The surface this nanobody covers is a patch of strands and loops, mixing hydrophobic and charged side chains, on a Cupin 2 conserved barrel domain-containing protein from Methylocystis. All structures and changes in binding described here are computed, not measured.

Target: MPRRQNRRSDRFVDRERLLAAMGGCRETIAREQARMEISGPLYFSSSTVLAAIDGLALMLTGRRDYFHLTGHGVHEGNAVEGRKPMLATRNLFANVPERLIDEEITILVEFPGARIERIVSTGQASQPGFWCDQEQAEWVVLLRGSAGLLFEGEAAPRSLRPGDYVEIPAHARHRVEWTDANEATVWLAVHVGGKAG

Starting nanobody: EVKLVESGGGLVQPGGSLRLSCAASGRSISGLSLGWYRQTPGKQRDLVAGITSGGTAGFGDSVKGRFTISRDNTKNTVYLQMNSLKPEDTAVYYCAAGDRVSRLQFEFDYWGQGTQVTVSS

The two are predicted to dock like this:
């Protein structure tokens, strides 16, 4: 049997992703409980799952009621906003790693139809022969470092410096030819769903 | 779990052609990215060709224009057509499959055992 206990740490847990998944599951179960036989085994079992989710929420956030306002999970009108510290200031250059095996991609915010990400590169480039072809259009700006971005059909990569931005239409094939070998490259990417026009 | 079995390798003269096949079992290749890597002794595996679940193909520089990749989801098989073969194409060729692509690369989790291609006069 593999030995797992000595090589694991809670500091590697993606708390935001875990909380998001727990919240989605909790909401679905709570909604479906309205249709369940209250004395039935399905209602009992699903209630146990809700309690376990709230227990894990306590461990992750310090609050058992993280997903609900009064103890039942869903709060109309305010449930989506009840947990947000809307005024926290964040800095894109905080905690920029100096060396990475793979790029670090962090979702900064997600709206219906749009996603904003920080991308950190420390010399990574597209695998030889790989072309990125994505469903969403992307607007990307380079904020630190440098990179070469190649579009299919163009003769040479575009050299990007801090402040340079590019709109990448949906399905436009592109690849990262290189990123700066001497300093971290920080990109801000905005992905927008649907048709770019 | 996906099991991949390559076939079609062998000895061929320079300028010749070969078609490699990779039969998948265990699940449908619909939704998977597929690819071919090659390795010569003492060197890292190099991407020869890859194809996404949506059909976007890419090729290593040394084979571009000479090789094509295709997939047949109904036969659960991916093919590599190799034309105008050169001695430097001699290598073990591996089929690969994965559930996702990243921003920079194919992400392959399943690999075949490889098939030898030798290009020699």
């Amino acid at each position: 049997m593999p030995r797992r206990q000595n090589r694991r740490s809670d500091r590697f847990v993606d708390r935001e992703r875990l909380l998001a998944a727990m919240g989605g599951c909790r909401e679905t179960i709570a909604r479906e409980q309205a249709r369940m036989e209250i004395s039935g085994p399905l209602y009992f079992s699903s209630s146990t799952v809700l309690a376990a989710i709230d227990g894990l929420a306590l461990m992750l956030t310090g609050r058992r009621d993280y997903f609900h306002l009064t103890g039942h999970g869903v709060h109309e009108g305010n449930a989506v906003e009840g947990r947000k510290p809307m005024l926290a200031t964040r800095n894109l250059f905080a905690n920029v790693p100096e060396r990475l095996i793979d790029e670090e991609i962090t979702i900064l915010v997600e709206f219906p139809g749009a996603r904003i990400e920080r991308i950190v590169s420390t010399g990574q480039a597209s695998q030889p022969g790989f072309w990125c072809d994505q469903e969403q259009a992307e607007w990307v700006v380079l904020l630190r470092g440098s990179a070469g971005l190649l579009f299919e059909g163009e003769a040479a990569p575009r050299s990007l410096r801090p402040g340079d931005y590019v709109e990448i239409p949906a399905h436009a094939r592109h690849r990262v030819e290189w990123t700066d070998a001497n300093e971290a490259t920080v990109w801000l990417a905005v992905h927008v769903g649907g048709k770019a026009g | 779990e996906v099991k991949l079995v390559e076939s079609g390798g062998g000895l061929v003269q320079p300028g010749g052609s070969l078609r490699l096949s990779c039969a998948a079992s265990g699940r449908s290749i619909s939704g998977l990215s597929l690819g071919w890597y090659r390795q010569t002794p003492g060197k890292q595996r190099d991407l020869v060709a890859g194809i996404t679940s949506g059909g976007t193909a890419g090729f290593g520089d040394s084979v571009k224009g000479r090789f094509t990749i295709s997939r047949d989801n109904t036969k659960n098989t991916v093919y590599l057509q190799m034309n105008s073969l050169k001695p430097e194409d001699t290598a073990v060729y591996y089929c690969a499959a994965g559930d996702r692509v990243s921003r920079l690369q194919f992400e392959f989790d399943y690999w075949g055992q490889g098939t030898q291609v030798t290009v020699s006069s």

At the start, the binder's CDR3 residues 103 to 106 lie along target E103 and the stretch from Q124 to F130, while CDR2 reaches target G129, D133 and R173. Every mutation is in the binder, and each mutant is compared with its parent, the best design so far.

## F106->E

F106 rests against target F130, and its backbone hydrogen-bonds to target Q127. With glutamate, predicted affinity falls sharply. The mutant cannot be placed reliably, perhaps because a charge is a poor substitute for an aromatic contact.

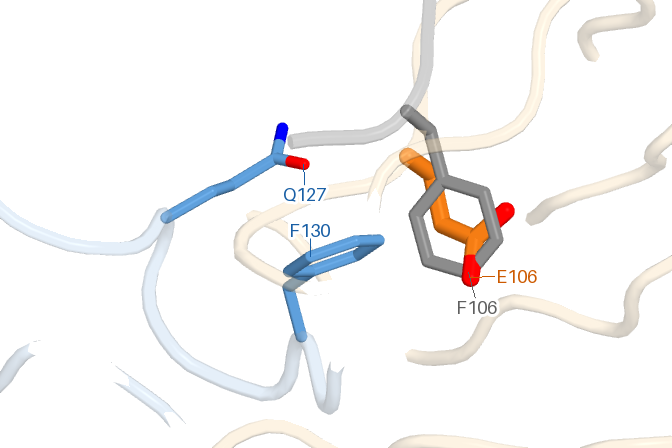
F106->E overlaid on the parent's pose near target Q127 and F130, with the old side chain gray, the new orange and target residues blue. Only one of the repeated predictions is pictured each time, with dashes for its possible hydrogen bonds; the text goes by what most predictions agree on, which may be fewer bonds.

## V101->D

V101 in CDR3 has no consistent target contact. The aspartate mutant ranks far better and becomes the parent.

D101 only grazes target E103 and I105, but the binder shifts. Binder D61 gains contact with target G129 and a salt bridge to target R173, and binder S102 meets target D102. Binder Y37 loses its hydrogen bond to target Q127, and binder R103 leaves target W187. The benefit probably comes from this repositioning.

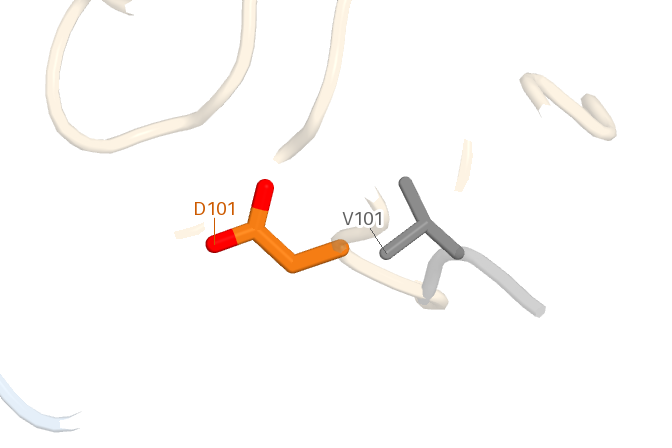
V101->D, with the old binder overlaid on the new pose and no target residue close enough to draw.

## G58->M + Q105->T

G58 in CDR2 skims target residues F130 to D133. Q105 lies against target Q127 and hydrogen-bonds to the backbone of target A125. Together, the mutations are predicted to destabilize the complex. M58 contacts target F130, W131 and C132, while the shorter T105 keeps its packing but loses the hydrogen bond. Either change could be responsible.

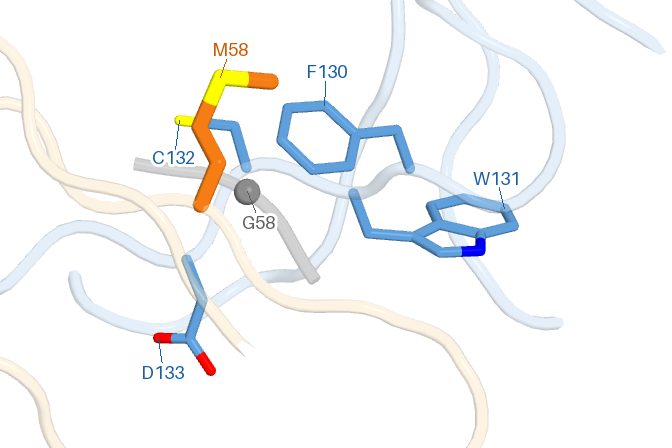
G58->M beside target F130, W131, C132 and D133.

## T56->S + F59->Y

In the parent's CDR2, T56 hydrogen-bonds to target R115 and touches target Q134, while F59 pairs backbones with target W131 and leans on target D133. Predicted affinity rises, and both mutations are carried forward. The new residues keep these interactions except the Q134 contact, so the contacts do not explain the gain, and neither mutation can be credited alone.

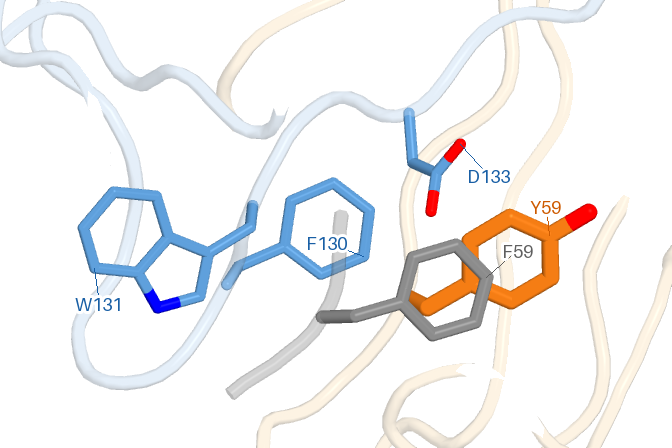
F59->Y beside target F130, W131 and D133.

## G54->T

The backbone of G54 in CDR2 hydrogen-bonds to target R115. The mutant ranks about level, and the parent stays. Threonine only brushes target R115, E117 and G197. Binder S56 loses its bond to target R115, and binder K64 releases target E152 and R173, suggesting that these contacts contribute little.

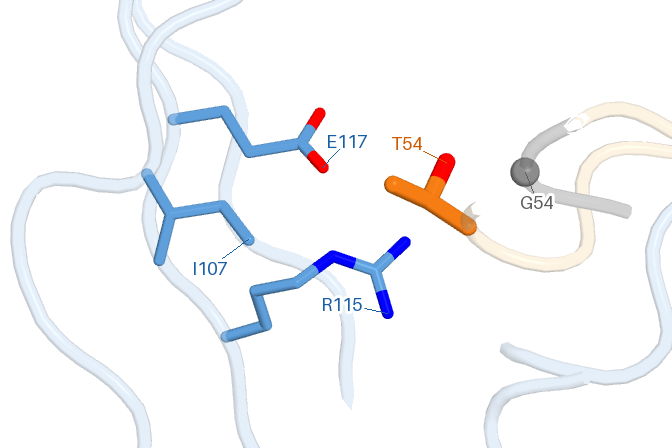
G54->T near target I107, R115 and E117.

## G54->D + D101->I

G54 bonds to target R115 through its backbone, and D101 lightly touches target E103 and I105. This pair ranks far worse.

D54 sits near the like charge of target D133, and I101 contacts target F130. The pose shifts, restoring the starting contacts of binder Y37 and R103 while breaking CDR2's backbone pairing with target W131 and D133. A hydrophobic residue at 101 may favor the earlier arrangement, though repulsion at 54 could also contribute.

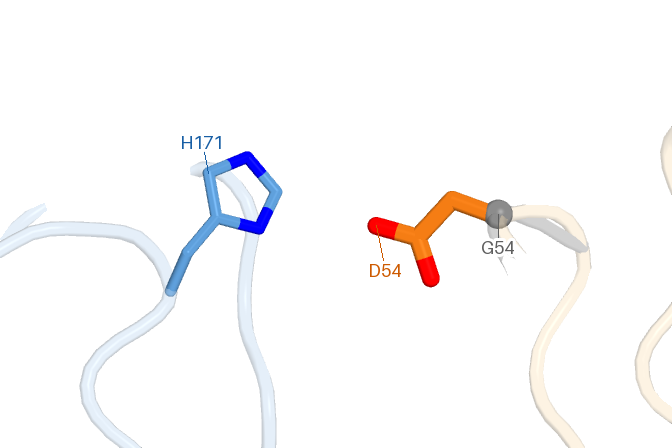
G54->D near target H171, with the old binder overlaid on the new pose.

## G55->I

G55 makes glancing contact with target R115 and G197. Predicted affinity holds about steady, so glycine stays. Isoleucine settles against target R115 and H191, but the binder moves and its G54 and S56 lose their hydrogen bonds to target R115. Gains and losses may cancel.

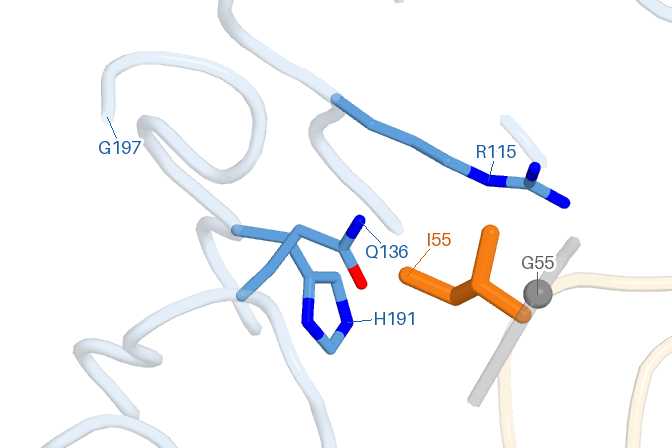
G55->I among target R115, Q136, H191 and G197.

## R103->V + L104->F

R103 forms a salt bridge with target E103 and touches target I105 and I119. L104 nestles among target E103, Q124, A125 and V176, pairing backbones with target Q127. The double mutant ranks worse.

In a shifted pose, V103 keeps the packing without the salt bridge, F104 also reaches target W187, and binder F106 loses its bond to target Q127. Lost charge or added bulk could outweigh the new contacts.

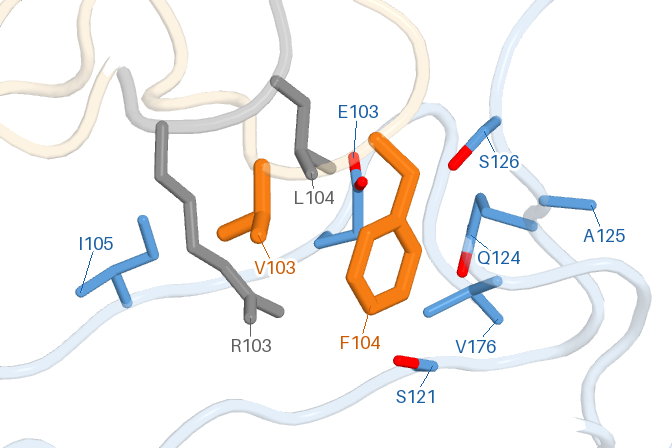
R103->V + L104->F with target E103, I105, Q124, A125 and V176.

## S56->Y

S56 hydrogen-bonds to target R115. Tyrosine is predicted to stabilize the complex, and this mutant becomes the parent. Its ring lies against target I105, E117 and H191, with hydrogen bonds to the latter two. A large ring with a polar tip seems to suit this mixed surface, outweighing losses such as the bond from binder G54 to target R115.

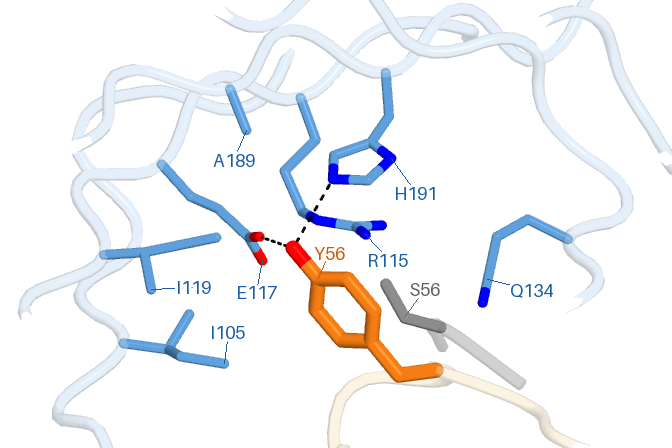
S56->Y among target I105, R115, E117 and H191.

## G55->L

G55 now just grazes target Q134. The ranking is essentially unchanged, and the parent is kept. Leucine makes only marginal contact with target R115, so, as with isoleucine, added bulk appears to offer no net benefit.

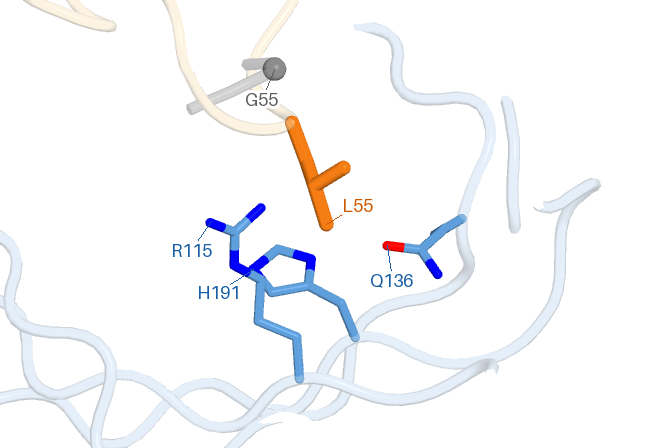
G55->L near target R115, Q136 and H191.

## G54->K

In this parent, G54 only brushes target R115. Lysine leaves predicted affinity about the same and is not retained. It forms a salt bridge with target E16, touches target I105 and I107, and bonds through its backbone to target R115. Binder E107 also gains salt bridges to target R7 and R11. Such charge pairs may only just repay the cost of shedding water.

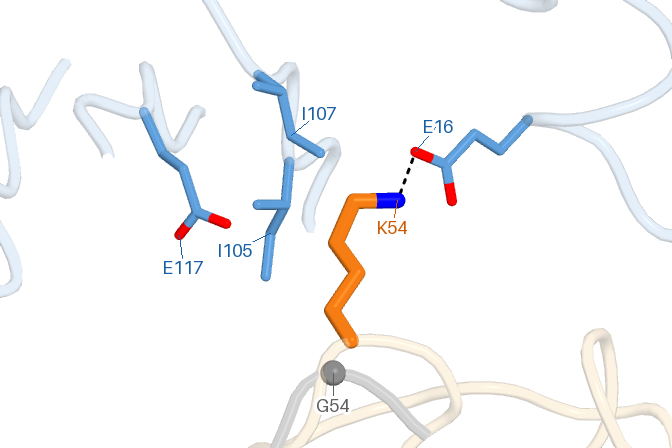
G54->K with target E16, I105, I107 and E117.

## L104->V

L104 sits among target E103, Q124, A125, S126 and V176. With valine, predicted affinity falls steeply. Backbone pairing with target Q127 survives, but valine misses target Q124, and binder Q105 no longer rests on target Q127. The shorter, beta-branched side chain probably fills this site less well.

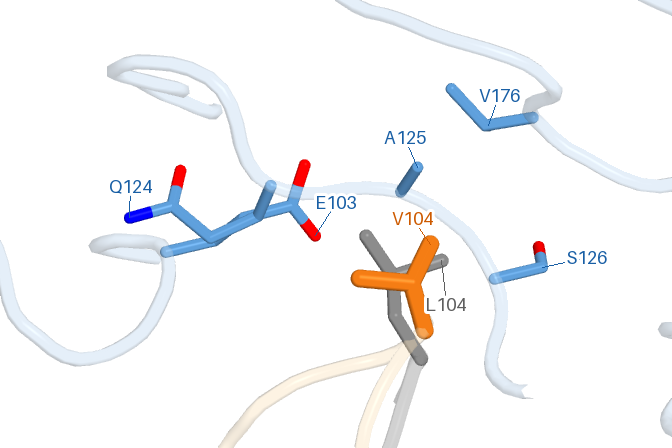
L104->V among target E103, Q124, A125, S126 and V176.

## R103->E

Binder R103 pairs its charge with target E103 and lies across target I105 and I119. Reversing the charge is predicted to destabilize the complex greatly. The pose shifts, and the glutamate, still touching target I105, sits near target E117 and E138. Repulsion is a likely cause, and a preference for positive charge would also fit the earlier mutant carrying V103.

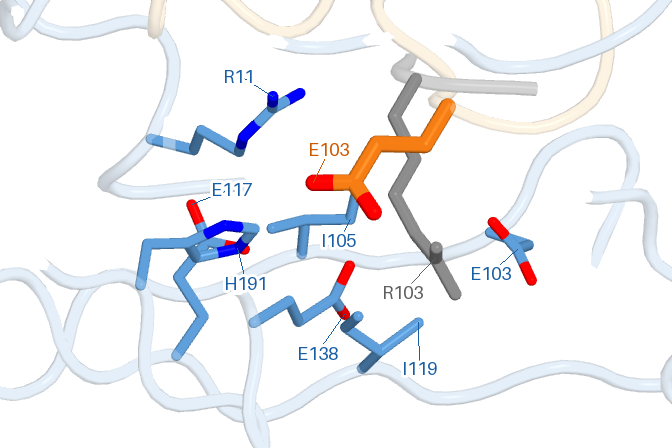
Binder R103->E near target E103, I105, E117 and E138.

## Q105->Y

Q105 contacts target Q127 and hydrogen-bonds to the backbone of target A125. The tyrosine mutant ranks far worse. Like threonine earlier, it keeps the Q127 contact but loses the hydrogen bond, which suggests that glutamine's reach and amide group matter here.

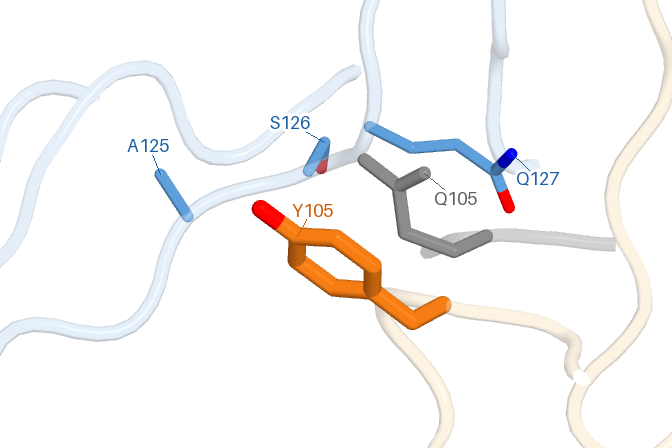
Q105->Y beside target A125, S126 and Q127.

## G58->I + Y59->L

G58 lies lightly along target F130 to D133, while Y59 pairs backbones with target W131 and touches target D133. Predicted affinity falls by a large margin.

I58 presses against target F130, W131 and C132, and L59 keeps tyrosine's contacts. However, binder Y56, Q105 and F106 lose interactions with target E117, A125 and F130, respectively. Both mutants that enlarge position 58 rank worse, hinting that bulk there disturbs the fit, but neither isolates it.

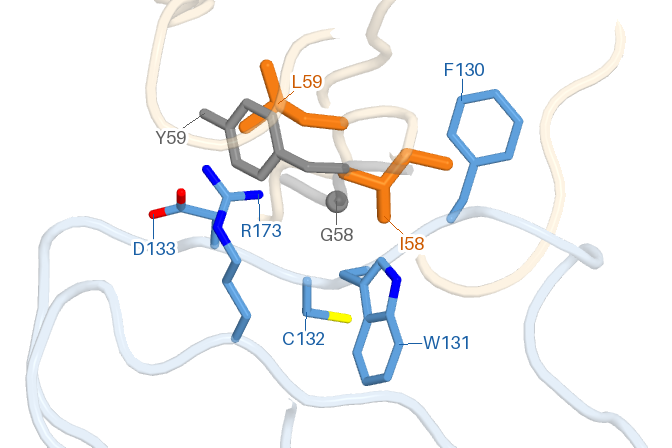
G58->I + Y59->L with target F130, W131, C132, D133 and R173.

## The resulting design

The best design carries T56->Y (by way of serine), F59->Y and V101->D. It ranks far better than the start, and its interface is predicted with confidence.

Final nanobody: EVKLVESGGGLVQPGGSLRLSCAASGRSISGLSLGWYRQTPGKQRDLVAGITSGGYAGYGDSVKGRFTISRDNTKNTVYLQMNSLKPEDTAVYYCAAGDRDSRLQFEFDYWGQGTQVTVSS

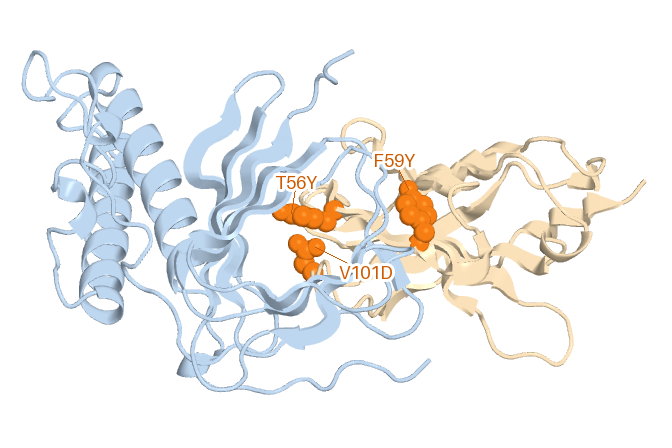
The final complex, with the target pale blue, the binder pale orange and side chains that differ from the start as orange spheres.

## What the target wants

In the binder's CDR3, the predictions favor arginine at 103 facing an acidic patch, leucine at 104 reaching target Q124, glutamine at 105 bonding to the backbone of target A125, and phenylalanine at 106 against target F130. They prefer aspartate to valine at 101, apparently for its effect on the pose.

In CDR2, they favor a tyrosine at 56 that both packs and hydrogen-bonds, with binder A57 and Y59 pairing backbones with target D133 and W131. Single mutations at 54 and 55 make little difference, even when they add contacts.

The predictions disfavor glutamate at binder positions 103 and 106, a shorter side chain at 104, loss of the amide at 105 and, less certainly, bulk in place of glycine at 58.